Scientist: A tryptophan sits on a helix of our target, a TerB family tellurite resistance protein from Myxococcota. The target sequence is: MSYHRAVTFDDLEEGERIALMGLVRLMVHVDGEFSREEVQALSGLARDLGAARFWASMSEVQTMEVGDLTAIVGEVARPEIREWMYGVLLGIAAVDGIADGESELLGWLMDAWSLGD

The starting nanobody is: QVQLVESGGGLVQAGGSLRLSCAASGNDFIILAAGWYRQTPGSQRELVATIRGFNTNSAGNTNYVDSVKGRFTISGDNAKNTVYLQMSSLKPEDTAVYYCNLLVLTLEGFGPQDYWGQGTQVTVSS

A model of the two together, with the target as the first chain:
Amino acid sequence: MSYHRAVTFDDLEEGERIALMGLVRLMVHVDGEFSREEVQALSGLARDLGAARFWASMSEVQTMEVGDLTAIVGEVARPEIREWMYGVLLGIAAVDGIADGESELLGWLMDAWSLGD
Amino acid sequence: QVQLVESGGGLVQAGGSLRLSCAASGNDFIILAAGWYRQTPGSQRELVATIRGFNTNSAGNTNYVDSVKGRFTISGDNAKNTVYLQMSSLKPEDTAVYYCNLLVLTLEGFGPQDYWGQGTQVTVSS
Repeated sequence: MSYHRAVTFDDLEEGERIALMGLVRLMVHVDGEFSREEVQALSGLARDLGAARFWASMSEVQTMEVGDLTAIVGEVARPEIREWMYGVLLGIAAVDGIADGESELLGWLMDAWSLGD
Repeated sequence: QVQLVESGGGLVQAGGSLRLSCAASGNDFIILAAGWYRQTPGSQRELVATIRGFNTNSAGNTNYVDSVKGRFTISGDNAKNTVYLQMSSLKPEDTAVYYCNLLVLTLEGFGPQDYWGQGTQVTVSS
């Protein structure tokens, strides 16, 4: 049994912040079109984490090479952060039905972090 | 565009070993998943092994067709953008053309896309 509280950026290591924001960037890309429901879900995440840092972090990751993200994701070590981050991304993907590209990205992440259902 | 180069095939005696390689090159990309398939003349391409989610800190999730379990190992190396199939205890029935498949994510395309290698012949003699 676990309980959850809103995670903020102060709860995340720098690598965890970059991994989250890079994965959000990829999730938005594979969906193709930014739905109103996805905008609302992202806005909620931004409020929970810290809105100013969220949008600054999003700008930061837009300049990253996507090929570097696998190493960054692999360095996220804390199991509780892995599970929380996966849940956040799944929640965003599920607001308007999970697209095939989102499913592939989430499946990749699940296996990269050895997450079980 | 992503290009795949397969290598490592050839002729080997039964009981021998081969290591197939599938190296990806191109613009900025992520390999989400990979697989090795094989085909004999007149048959459909058969799945041999798959891997998803490999990186420096995870071997990923692997799956194998029953006929190769314990003999073949699929693995990946993100730094080299390369996927391997280590084949051991080879049998004449392993003779086939082996194809690499990569599921690749780029920012240039719409969603992840499959790329296939040209195929490499593996021949196992008795």

How do they meet?

Colleague: None of these binders has been made or assayed, so structures and outcomes alike are predictions. Numbering runs sequentially along each chain, without an antibody scheme. That tryptophan, target W108, lies against binder I30 and L32 of CDR1 and R52 of CDR2. R52 also forms a salt bridge with target D111, while CDR3 covers target L26, H29, V30 and E104.

Scientist: What does I30L/G53A do to the binder?

Colleague: It is predicted to destabilize the complex greatly. Binder I30 originally rests against target V66, T70 and W108, and G53 grazes target W108, D111 and A112. The variant has no reliable pose, and the two effects cannot be separated here.

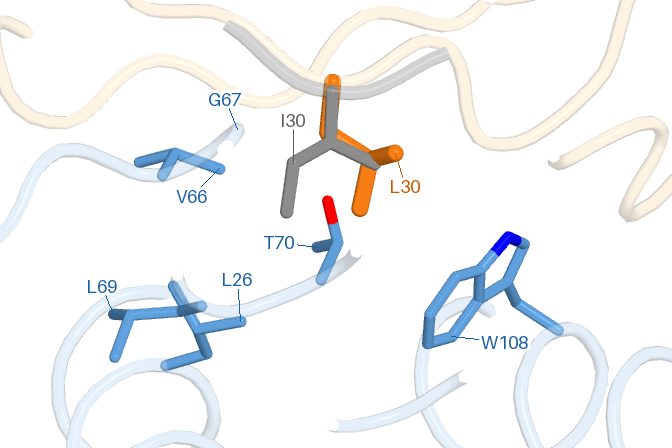
Binder I30L near target V66, T70 and W108, with the old side chain gray, the new one orange and target residues blue. These views use one predicted model apiece and draw its polar contacts as dashes; the text counts only contacts that most of the models share.

Scientist: And N55I/L103G?

Colleague: The modelled interface deteriorates. In CDR2, I55 meets target G74 and A112 more closely than asparagine does, but glycine at CDR3 position 103 gives up leucine's packing against target E104. That loss may outweigh the gain.

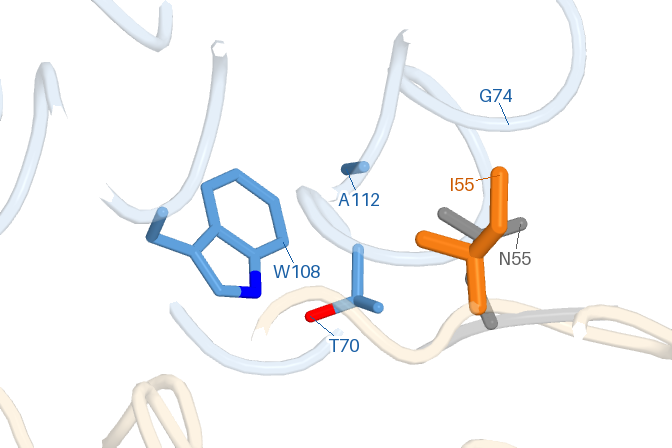
Binder N55I near target T70, G74 and A112.

Scientist: What about F110G, in CDR3?

Colleague: It is superior by the score and becomes the parent sequence. Phenylalanine only brushes target V30, and glycine brushes H29 and V30, so contacts explain little. Perhaps the loop benefits from glycine's backbone freedom.

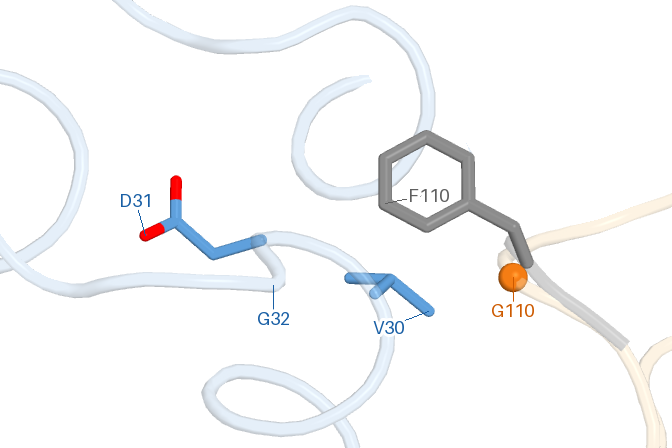
Binder F110G near target V30, D31 and G32.

Scientist: How does I30L fare alone?

Colleague: It is predicted to be severely damaging. Leucine keeps target W108 but trades V66 for T70. Moving the side chain's branch point may spoil the fit in this setting.

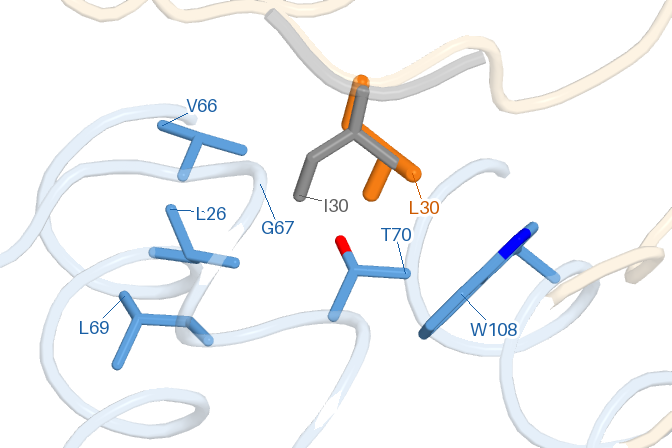
Binder I30L beside target V66, T70 and W108.

Scientist: And Q113E?

Colleague: That variant is far inferior by the score and cannot be placed reliably. Q113, in CDR3, has no persistent target contact to lose. Extra negative charge might be unwelcome near an acidic site, but that is conjecture.

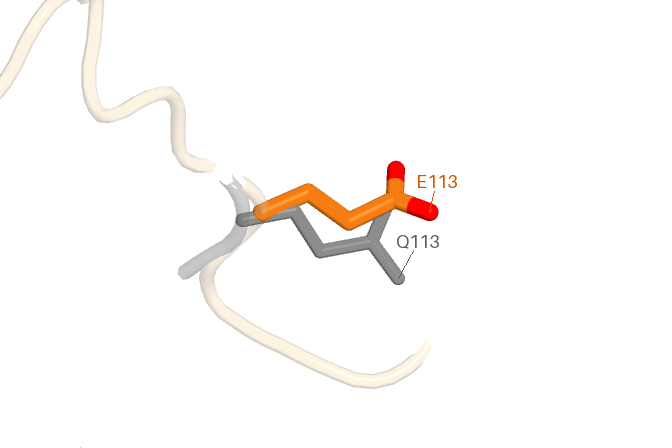
Binder Q113E overlaid on the earlier pose, with no target residue close enough to draw.

Scientist: What comes of G53M/N57H/G110F?

Colleague: The modelled interface deteriorates sharply, leaving the pose uncertain. In the parent sequence, N57 of CDR2 hydrogen-bonds to the backbone of target G74. Replacing it could matter, as could adding bulk at either glycine.

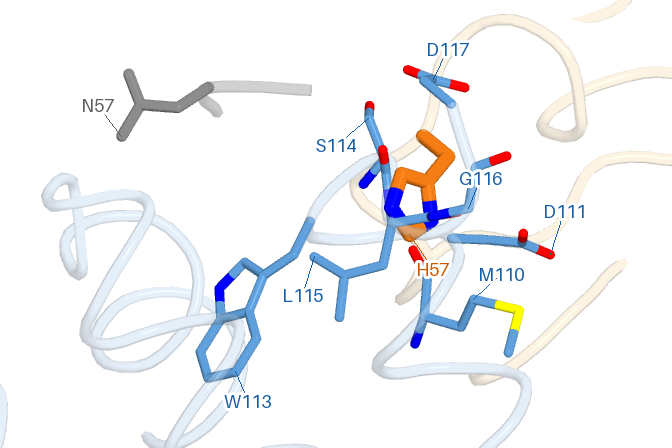
Binder N57H overlaid on the earlier pose, near target D111, W113 and S114.

Scientist: And L32D/R52N/L105W?

Colleague: Strong destabilization is predicted, with no dependable pose. The substitutions put a charge where binder L32 meets target W108, remove the arginine that pairs with target D111, and enlarge binder L105 against target L26 and V30. Any could be responsible.

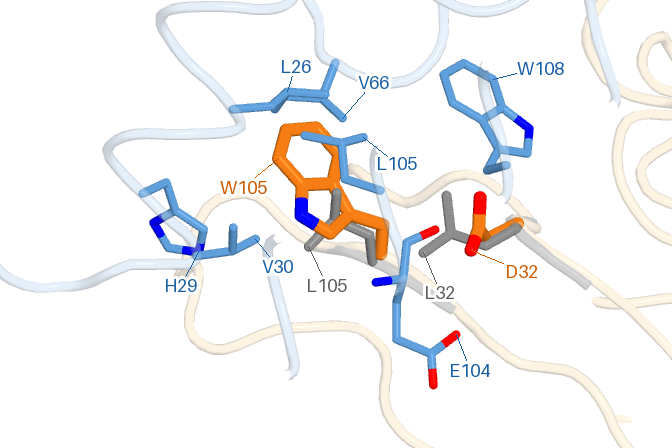
Binder L32D/L105W overlaid on the earlier pose, near target L26, V30 and W108.

Scientist: How about I30L/A33S?

Colleague: It is inferior by the score. L30 again exchanges target V66 for T70, while binder L32 gains contact with target L105. Neither alanine nor serine at CDR1 position 33 steadily touches the target.

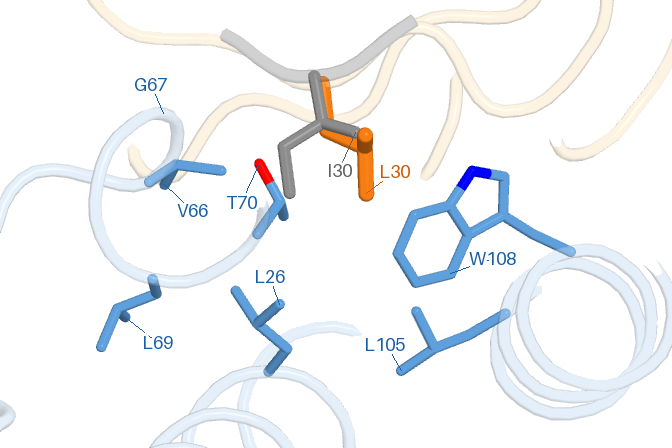
Binder I30L among target V66, T70, L105 and W108.

Scientist: What happens with L103P/G110F?

Colleague: The pair is predicted to be highly damaging. It replaces the leucine lying against target E104 and restores the bulky phenylalanine. Proline may also distort CDR3, though there is no trustworthy pose to inspect.

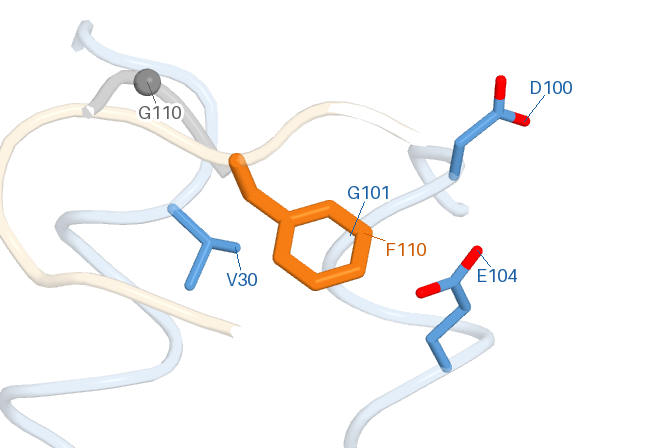
Binder G110F near target V30, D100, G101 and E104.

Scientist: And I30L/G110L?

Colleague: This is predicted to destabilize the complex. Binder position 30 retains target V66 and W108, and position 110 still skims target H29 and V30, so these contacts do not explain the decline.

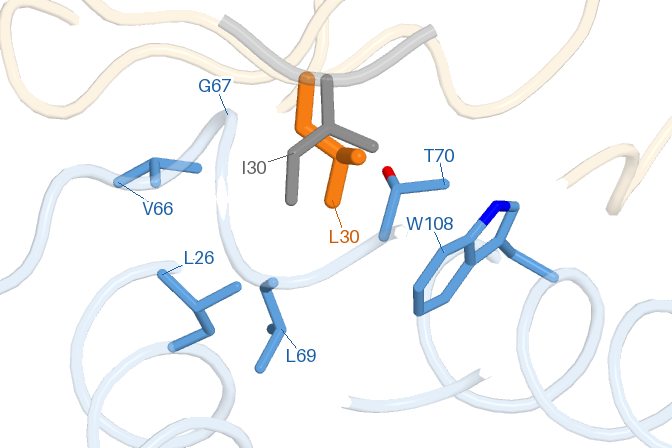
Binder I30L near target L26, V66 and W108.

Scientist: What does G53A do by itself?

Colleague: The modelled interface deteriorates greatly, and no clear pose emerges. Glycine lies just beside target W108, D111 and A112. This version of CDR2 may lack room for a methyl group, or need a backbone shape that favors glycine.

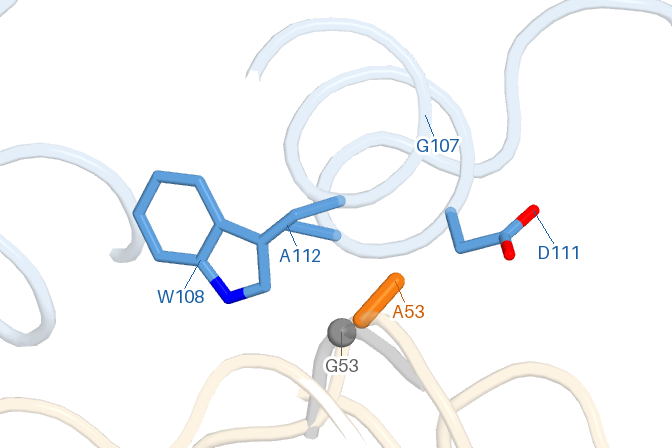
Binder G53A overlaid on the earlier pose, near target W108, D111 and A112.

Scientist: And I30F/G53D/L107F?

Colleague: By the score it is inferior, and the nanobody sits differently. Binder position 30 leaves target V66 and W108 for D100, G101 and E104, while D53 grazes target A99 and D100. In CDR3, position 107 swaps packing against target H29 and V66 for a glancing contact with E104.

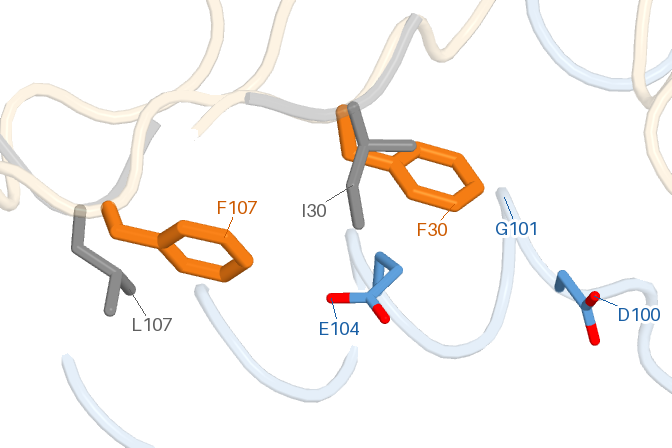
Binder I30F/L107F near target D100, G101 and E104, with the old binder overlaid on the new pose.

Scientist: What about D28N/R52L/G53E?

Colleague: It is predicted to destabilize the complex severely, and its placement is unresolved. Neutralizing D28 in CDR1 could ease repulsion from target E65. However, leucine cannot keep R52's salt bridge, and E53 would bring another acid toward target D111.

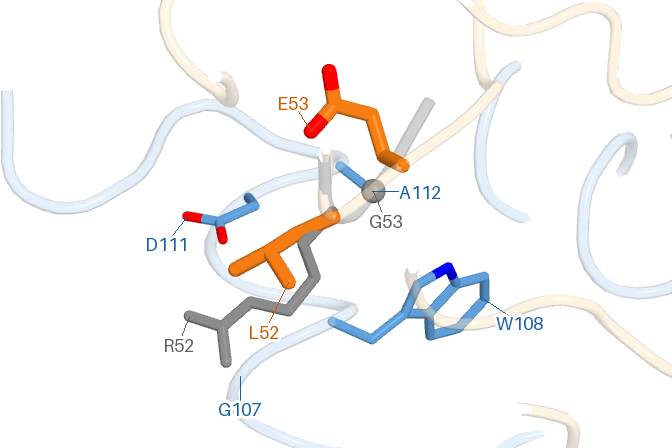
Binder R52L/G53E overlaid on the earlier pose, near target G107, W108 and D111.

Scientist: And G53A/V104I?

Colleague: This is far inferior by the score, without a convincing pose. V104 in CDR3 makes no lasting target contact, and isoleucine there fails to rescue G53A.

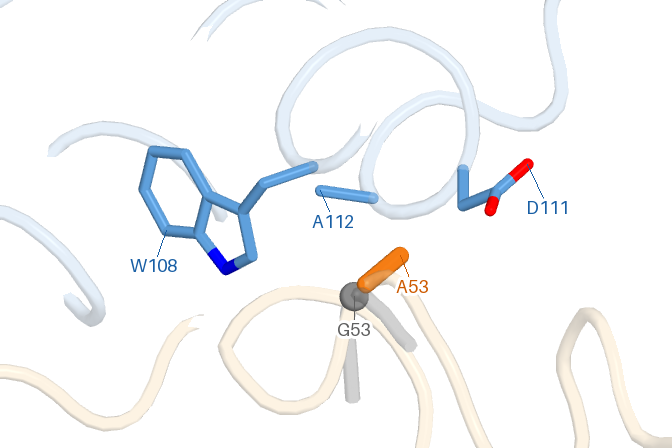
Binder G53A overlaid on the earlier pose, beside target W108, D111 and A112.

Scientist: How does R52Y/G53I/G110M fare?

Colleague: The prediction is that it is very damaging. Tyrosine lacks the positive charge that pairs with target D111, and both glycines become bulky. With the pose uncertain, these remain possible causes only.

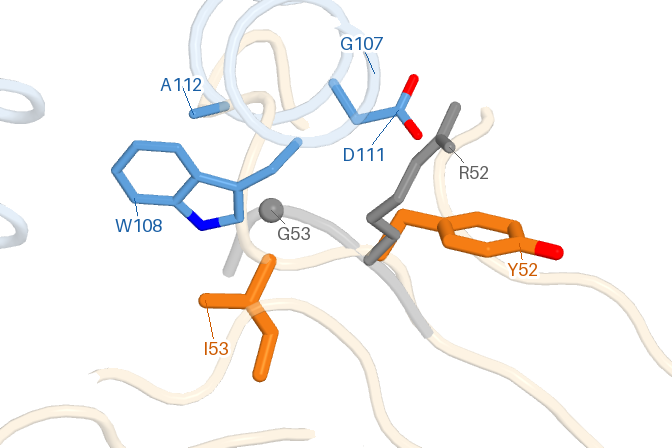
Binder R52Y/G53I overlaid on the earlier pose, near target W108, D111 and A112.

Scientist: And I30L/L103R?

Colleague: The modelled interface improves, making this the parent sequence. R103 keeps the packing against target E104 and adds a salt bridge. L30 meets target T70 and W108, and binder N27 gains hydrogen bonds to target E65 and G67. Since I30L alone fares badly in the same background, the arginine probably supplies the benefit.

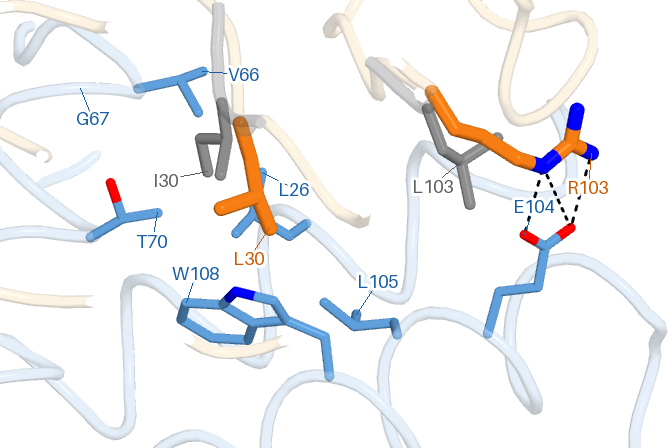
Binder I30L/L103R near target T70, E104 and W108.

Scientist: What about G53A/F54P/N55L, all in CDR2?

Colleague: It is predicted to be advantageous and is carried forward. A53 keeps glycine's light contacts, and P54 has no steady target partner. L55 only brushes target T70, giving up asparagine's packing against target G74 and hydrogen bond to A112. Elsewhere, binder F29 gains a backbone hydrogen bond with target G67, while D28 loses its bond to target V66. These contacts offer no clear explanation, though a reshaped loop might accommodate alanine.

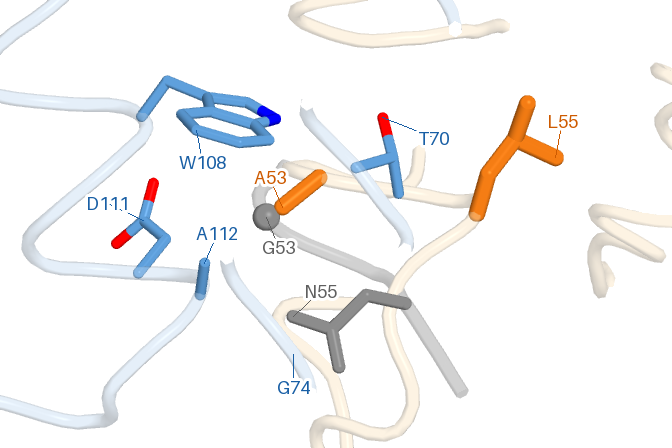
Binder G53A/N55L near target T70, G74, W108 and A112.

Scientist: And L30F/A53V?

Colleague: The modelled interface deteriorates badly, with no credible pose. In the parent sequence, L30 nestles against target L26 and W108, and A53 also borders that tryptophan. Enlarging both may crowd it.

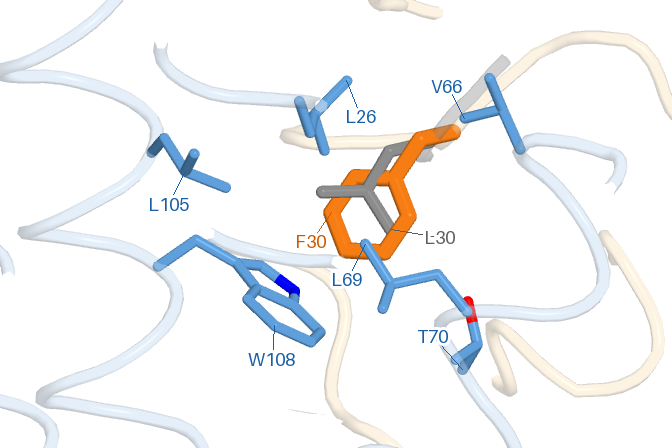
Binder L30F near target L26, V66 and W108.

Scientist: Which design is best overall?

Colleague: The one carrying I30L/G53A/F54P/N55L/L103R/F110G, which is far superior to the start by the score and has a confidently predicted interface: QVQLVESGGGLVQAGGSLRLSCAASGNDFLILAAGWYRQTPGSQRELVATIRAPLTNSAGNTNYVDSVKGRFTISGDNAKNTVYLQMSSLKPEDTAVYYCNLRVLTLEGGGPQDYWGQGTQVTVSS

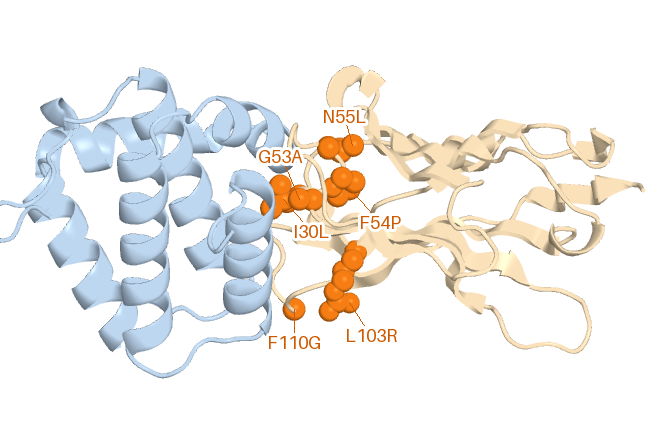
The whole final complex, with the target pale blue, the binder pale orange and side chains that differ from the start as orange spheres.

Scientist: So what does this target want from a binder?

Colleague: The predictions favor an aliphatic center flanked by positive charges. Binder L30 and L32 cover target W108, while binder L105 and L107 cover the patch around target L26. Binder R52 and R103 pair with target D111 and E104. Backbone hydrogen bonds secure the edges, from binder N27 and F29 to target G67, and from binder glycines 109 to 111 to target H29 and V30.

The predictions disfavor Q113E and variants that replace R52, put phenylalanine at binder position 30, or exceed alanine's size at 53, although most of that evidence comes from combined substitutions. Glycine is preferred at 110. Context matters too: I30L and G53A are each predicted to be damaging alone, and are favored only alongside particular partner substitutions.